Researcher: The target is an Lrp/AsnC family leucine-responsive transcriptional regulator from Eubacteriales: MDSIDYNILKLLKNDGRISHEKIAQVVKLSRPAVRSRIVAMEQAGIIEGYSTLVNYDAFGFNIRVFVYVKVMNMSYKNVIRAIYDAVPNQLMIEEYFRISGEWCILLHVMCHSQENITTFVDEILRIESVVATNTVFIFKS

The starting design is a 94-residue minibinder: SPTERAIREAERAKEDFIRRFRAGGSARFLQKSKNSLSFFVHEQGLPPERFNLYPPEFHAHAGKDLEKAFEVLLAFFDAVLPALRRRLAAELRQ

How does it sit?

Modeller: All structures and binding outcomes here are computed, with no experiment behind them. Binder helix 2 lies against the target's K77, I80, R81 and Y84, while helix 3 reaches its Y56, F59, N89 and M92.

Researcher: Binder Q31 grazes target V87, P88 and N89, and R50 rests on target G49. Say whether Q31→S with R50→V raises binding.

Modeller: It doesn't; predicted binding falls. No reliable pose emerges to show which replacement is responsible.

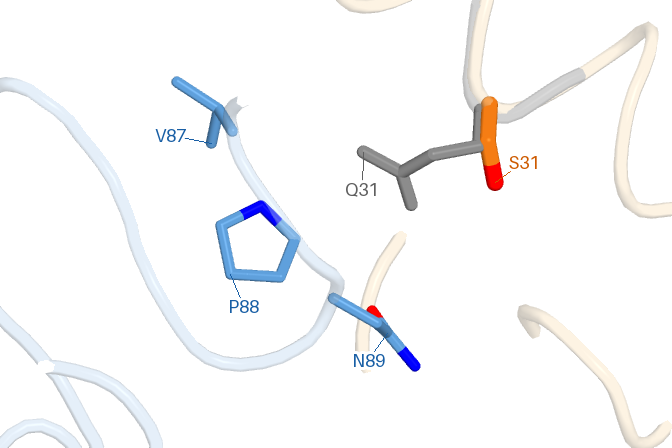
Q31→S near target V87, P88 and N89, with the old side chain gray, the new orange and target residues blue. Each close-up shows one of several predicted models, with close polar atoms joined by dashes; the text counts only contacts that most of the models share.

Researcher: Binder N35 hydrogen-bonds to the target backbone at Y84 and V87. How does binding shift, if at all, with N35→L?

Modeller: It shifts downward in the prediction, and the pose is uncertain. Leucine's side chain cannot make those bonds, which probably explains the loss.

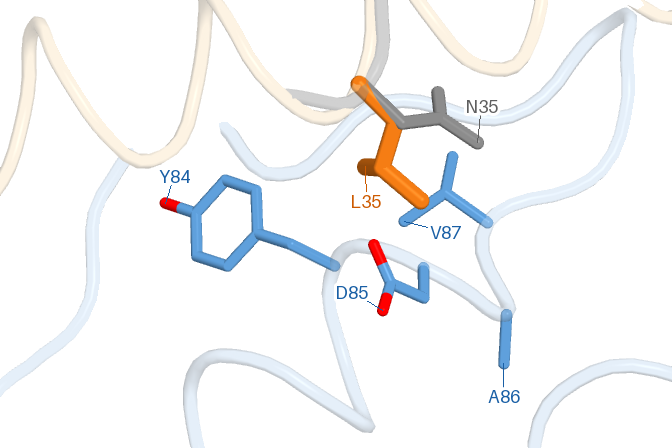
N35→L beside target Y84, D85 and V87.

Researcher: In helix 3, Y54 touches target M92 and H59 hydrogen-bonds to target N89. After Y54→F and H59→S, how well does this design bind?

Modeller: Far better, by prediction, so it becomes the parent sequence. F54 meets target V54, Y56 and F59, and S59 keeps the N89 bond. Binder Q31 and N35 gain bonds to the target backbone, and P55 now meets M92. Losing the hydroxyl may suit the ring to that hydrophobic patch, though neither replacement is tested alone.

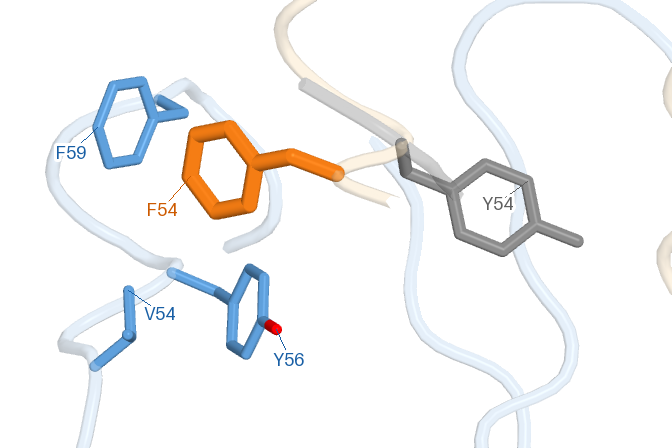
Y54→F with target V54, Y56 and F59.

Researcher: Binder F39 lies against target I80, R81 and Y84, and F54 against that patch. Say whether F39→Y with F54→E raises binding.

Modeller: It doesn't; modelled binding drops sharply, leaving no dependable pose. A charge in the hydrophobic patch is a plausible cause, but the tyrosine may contribute.

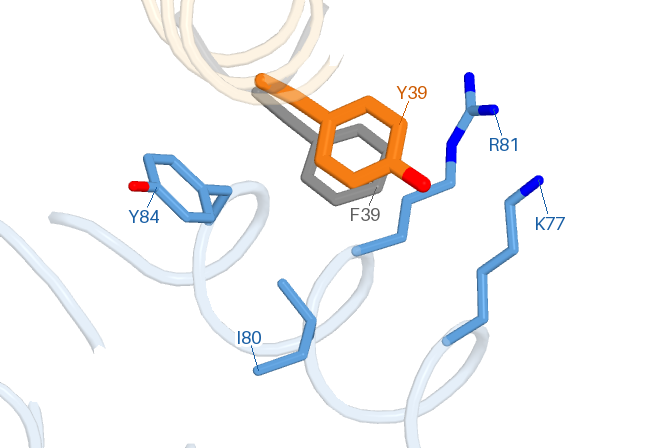
F39→Y with target K77, I80, R81 and Y84.

Researcher: Binder P56 contacts target Y56, F59 and F61, while loop residue A62 skims target N89. How does binding shift with P56→V and A62→L?

Modeller: Steeply downward, as computed. Without a trustworthy pose, contacts cannot explain why.

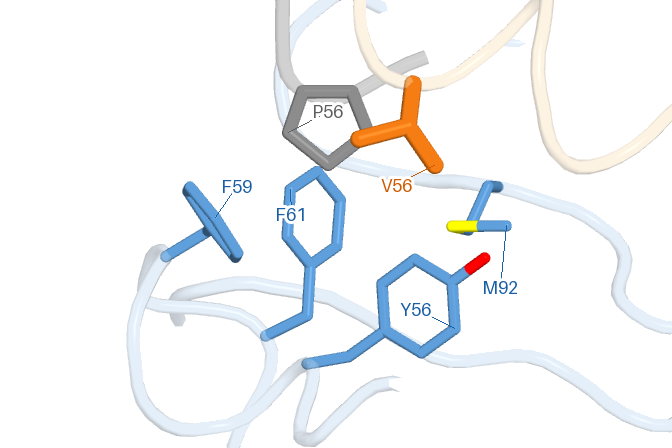
P56→V near target Y56, F59, F61 and M92.

Researcher: Binder P55 rests on target M92. After P55→L, how well does the design bind?

Modeller: It is predicted to bind better, and L55 joins the parent sequence. It still touches M92, and the longer hydrophobic side chain may fit the methionine more closely.

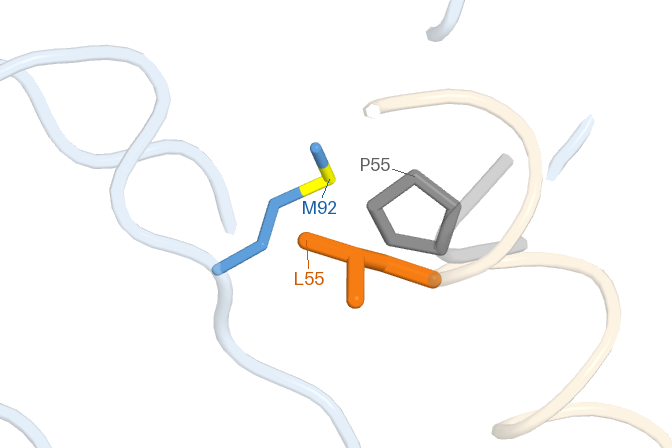
P55→L beside target M92.

Researcher: Binder N52 now touches target M92, and S59 only brushes target F61, N89 and Q90. Say whether N52→H with S59→H raises binding.

Modeller: It doesn't; it lowers predicted binding. H52 reaches target Y56, M92 and E94, bonding to the E94 backbone, and H59 meets Q90. However, binder P56 loses target Y56, so the bulkier rings may disturb the seating of helix 3.

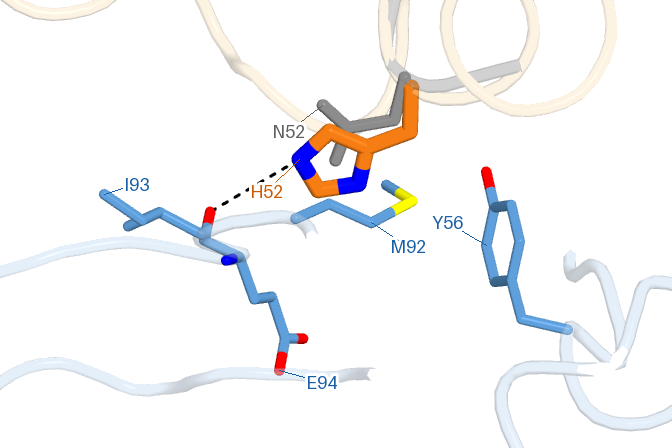
N52→H with target Y56, M92 and E94.

Researcher: Binder Q31 hydrogen-bonds to the target's V87 backbone, and S38 touches its Y84. How does binding shift with Q31→V and S38→L?

Modeller: The prediction shifts far downward. V31 touches target N89 and L38 stays on Y84, but the pose moves. The lost bond, leucine's bulk or both could be responsible.

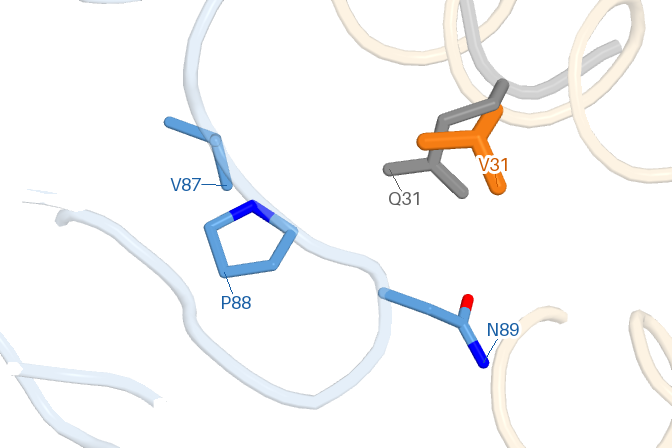
Q31→V near target V87, P88 and N89.

Researcher: Binder H42 leans on target Y96 and hydrogen-bonds to it. After H42→L, how well does the design bind?

Modeller: About as well as before, by prediction, so the parent sequence stays. L42 contacts target Y84 and Y96. Among other changes, binder E43 gains a salt bridge to target R81 while S38 loses Y84, so gains and losses may cancel.

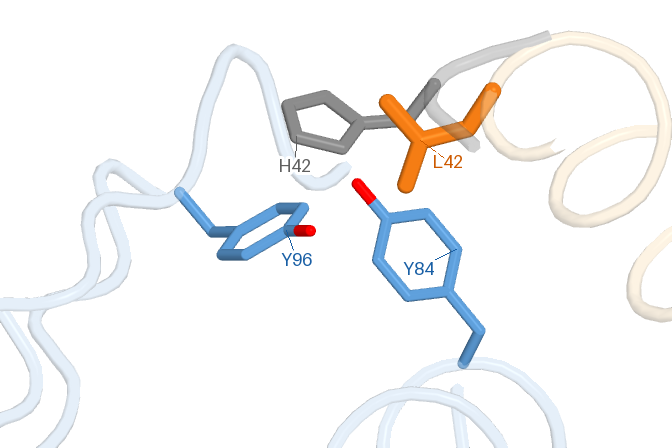
H42→L with target Y84 and Y96.

Researcher: Binder F39 contacts target K77, I80, R81 and Y84, while E49 hardly reaches target S51. Say whether F39→M with E49→R raises binding.

Modeller: It doesn't; computed binding is much weaker, with no settled pose. Losing the aromatic ring may matter, although the charge reversal could too.

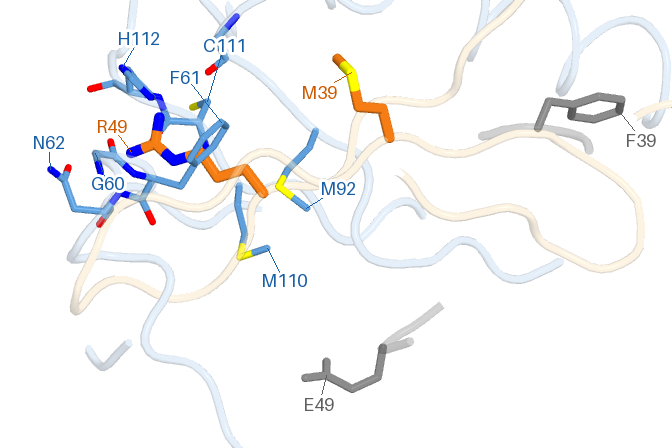
The F39→M, E49→R design, with target residues including F61, Q90, M92 and M110.

Researcher: From those same F39 contacts, and with binder N52 on target M92, how does binding shift with F39→W and N52→M?

Modeller: Predicted binding hardly shifts, and neither is kept. W39 holds target I80, R81 and Y84, while M52 meets target Y56, M92 and E94. Another large aromatic ring seems able to do phenylalanine's job.

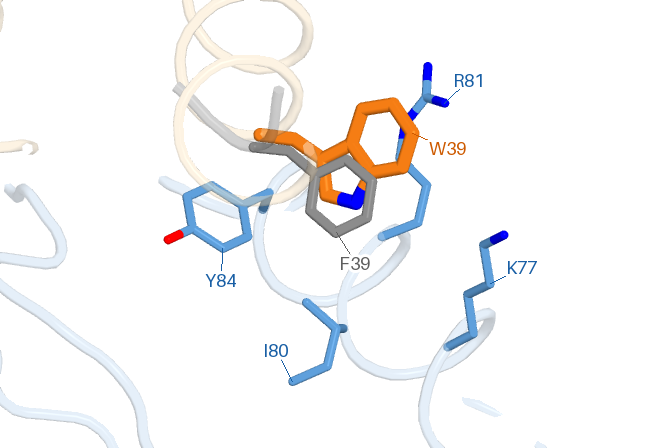
F39→W with target K77, I80, R81 and Y84.

Researcher: Binder E43 forms a salt bridge with target K77, and S59 lightly touches target F61, N89 and Q90. After E43→Q and S59→Q, how well does the design bind?

Modeller: Less well, in the prediction. Q43 scarcely reaches K77. Q59 touches N89 and hydrogen-bonds to target H112, but binder P56 again loses target Y56. The missing charge pair or extra bulk at 59 may outweigh the new bond.

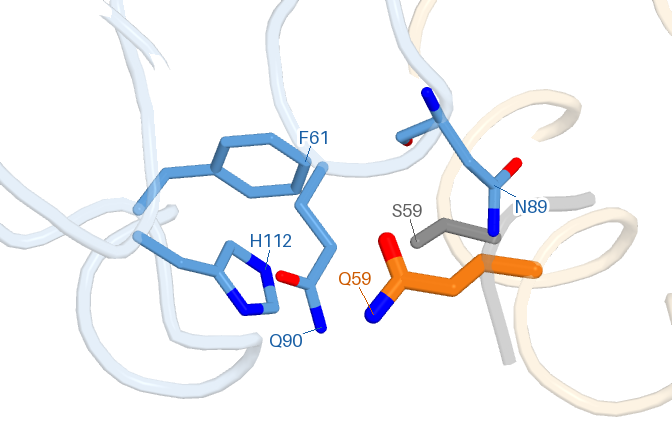
S59→Q near target F61, N89, Q90 and H112.

Researcher: Binder N35 bonds to the target backbone at Y84 and V87, and N52 touches target M92. Say whether N35→V with N52→V raises binding.

Modeller: It doesn't; expected binding falls greatly, and the placement is unreliable. Like leucine, valine at 35 cannot supply the amide's bonds, though V52 may share the blame.

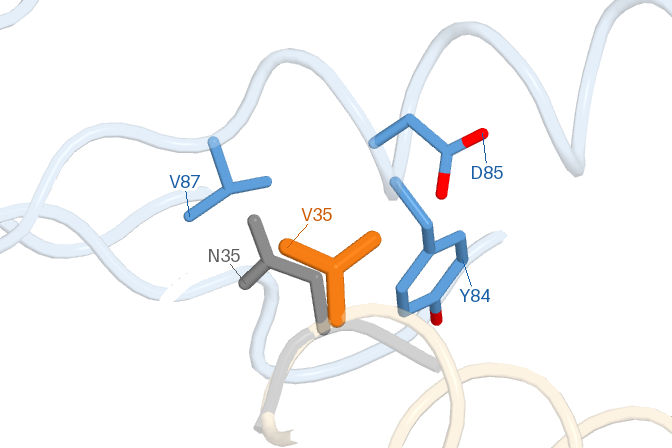
N35→V beside target Y84, D85 and V87.

Researcher: Binder S38 touches target Y84, and P56 sits against target Y56, F59, F61 and M92. How does binding shift with S38→T and P56→V?

Modeller: Upward, as modelled, and both enter the parent sequence. Each keeps its partners, and binder S59 settles against target Q90. Small branched side chains may fill these sites better, but neither earns separate credit. The earlier loss with V56 may therefore reflect A62→L or the different surrounding sequence.

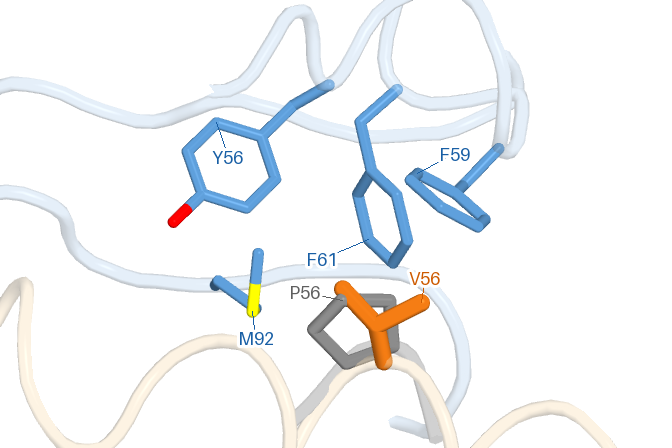
P56→V with target Y56, F59, F61 and M92.

Researcher: Binder H42 now touches and hydrogen-bonds to target Y84. After H42→R, how well does the design bind?

Modeller: It is expected to bind about as well, so H42 stays. R42 lies against target Y96 instead. Together with the leucine result, this suggests that histidine's bond is dispensable.

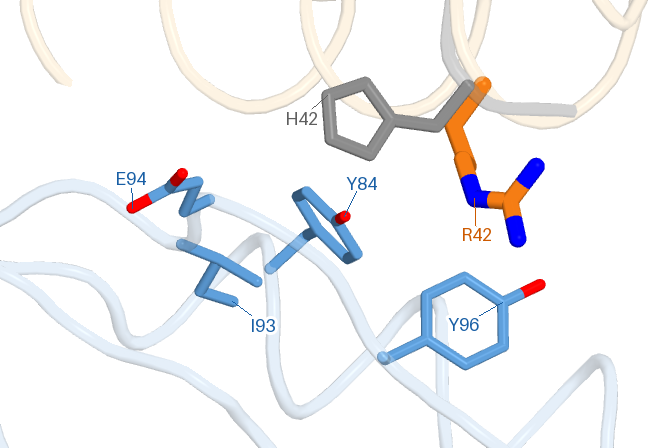
H42→R near target Y84 and Y96.

Researcher: Binder F39 rests on target I80, R81 and Y84, and E43 pairs with target K77. Say whether F39→I with E43→R raises binding.

Modeller: It doesn't; predicted binding is far lower, with no credible pose. The ring is gone and a positive charge replaces K77's partner, either of which could hurt.

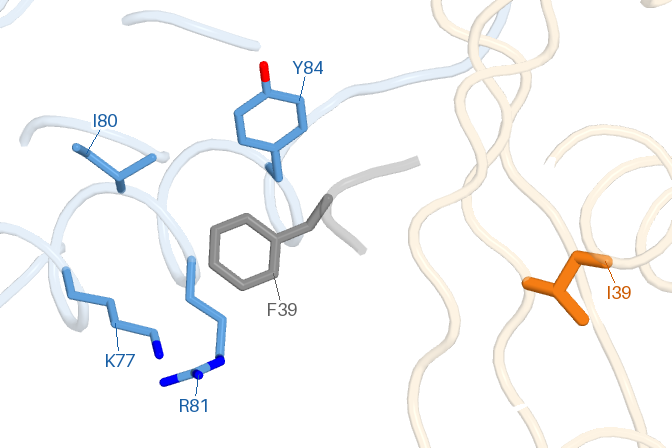
F39→I with target K77, I80, R81 and Y84.

Researcher: From those same F39 contacts, how does binding shift with F39→D alone?

Modeller: Sharply downward, by prediction. D39 forms a salt bridge with target R81 and touches Y84, but loses I80. A charge pair apparently cannot replace the ring's broad hydrophobic contact.

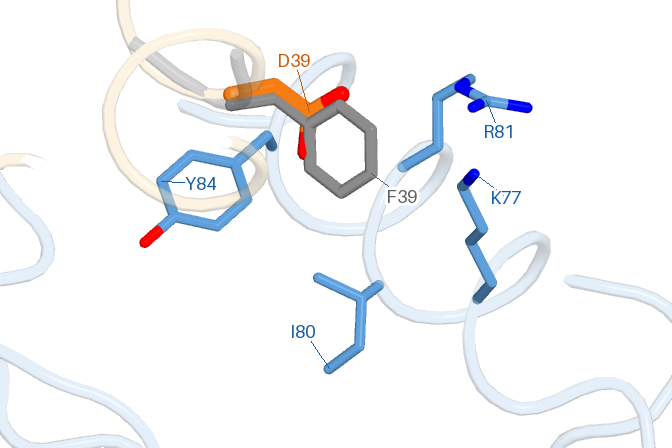
F39→D with target K77, I80, R81 and Y84.

Researcher: Which design is best overall?

Modeller: The one carrying S38→T, Y54→F, P55→L, P56→V and H59→S, with a confidently modelled interface and far better predicted binding than the start: SPTERAIREAERAKEDFIRRFRAGGSARFLQKSKNSLTFFVHEQGLPPERFNLFLVEFSAHAGKDLEKAFEVLLAFFDAVLPALRRRLAAELRQ

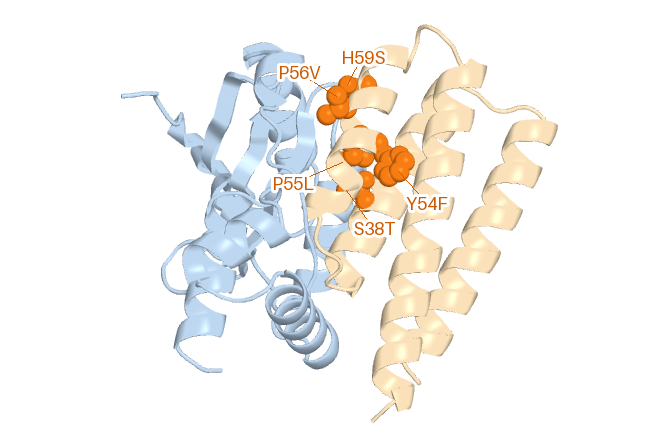
The final complex, with the target pale blue, the binder pale orange and changed side chains as orange spheres.

Researcher: What does this target want from a binder?

Modeller: On helix 2, the predictions favor a large hydrophobic aromatic at 39 against target I80, R81 and Y84, and amides at 31 and 35 to bond with the target backbone. They also favor a small residue at 38 and an acid at 43 facing target K77, while 42 is tolerant.

On helix 3, they favor hydrophobic side chains at 54 to 56, near the target's Y56, F59, F61 and M92, and a small serine at 59. Binder L55 and V56 carry much of that packing, as F54 is not among the final contacts.

They disfavor losing the ring at 39, aliphatic residues at 35, an acid at 54 and bulk at 59. Only positions 35, 39, 42 and 55 have single replacements behind them, so the other preferences are less certain.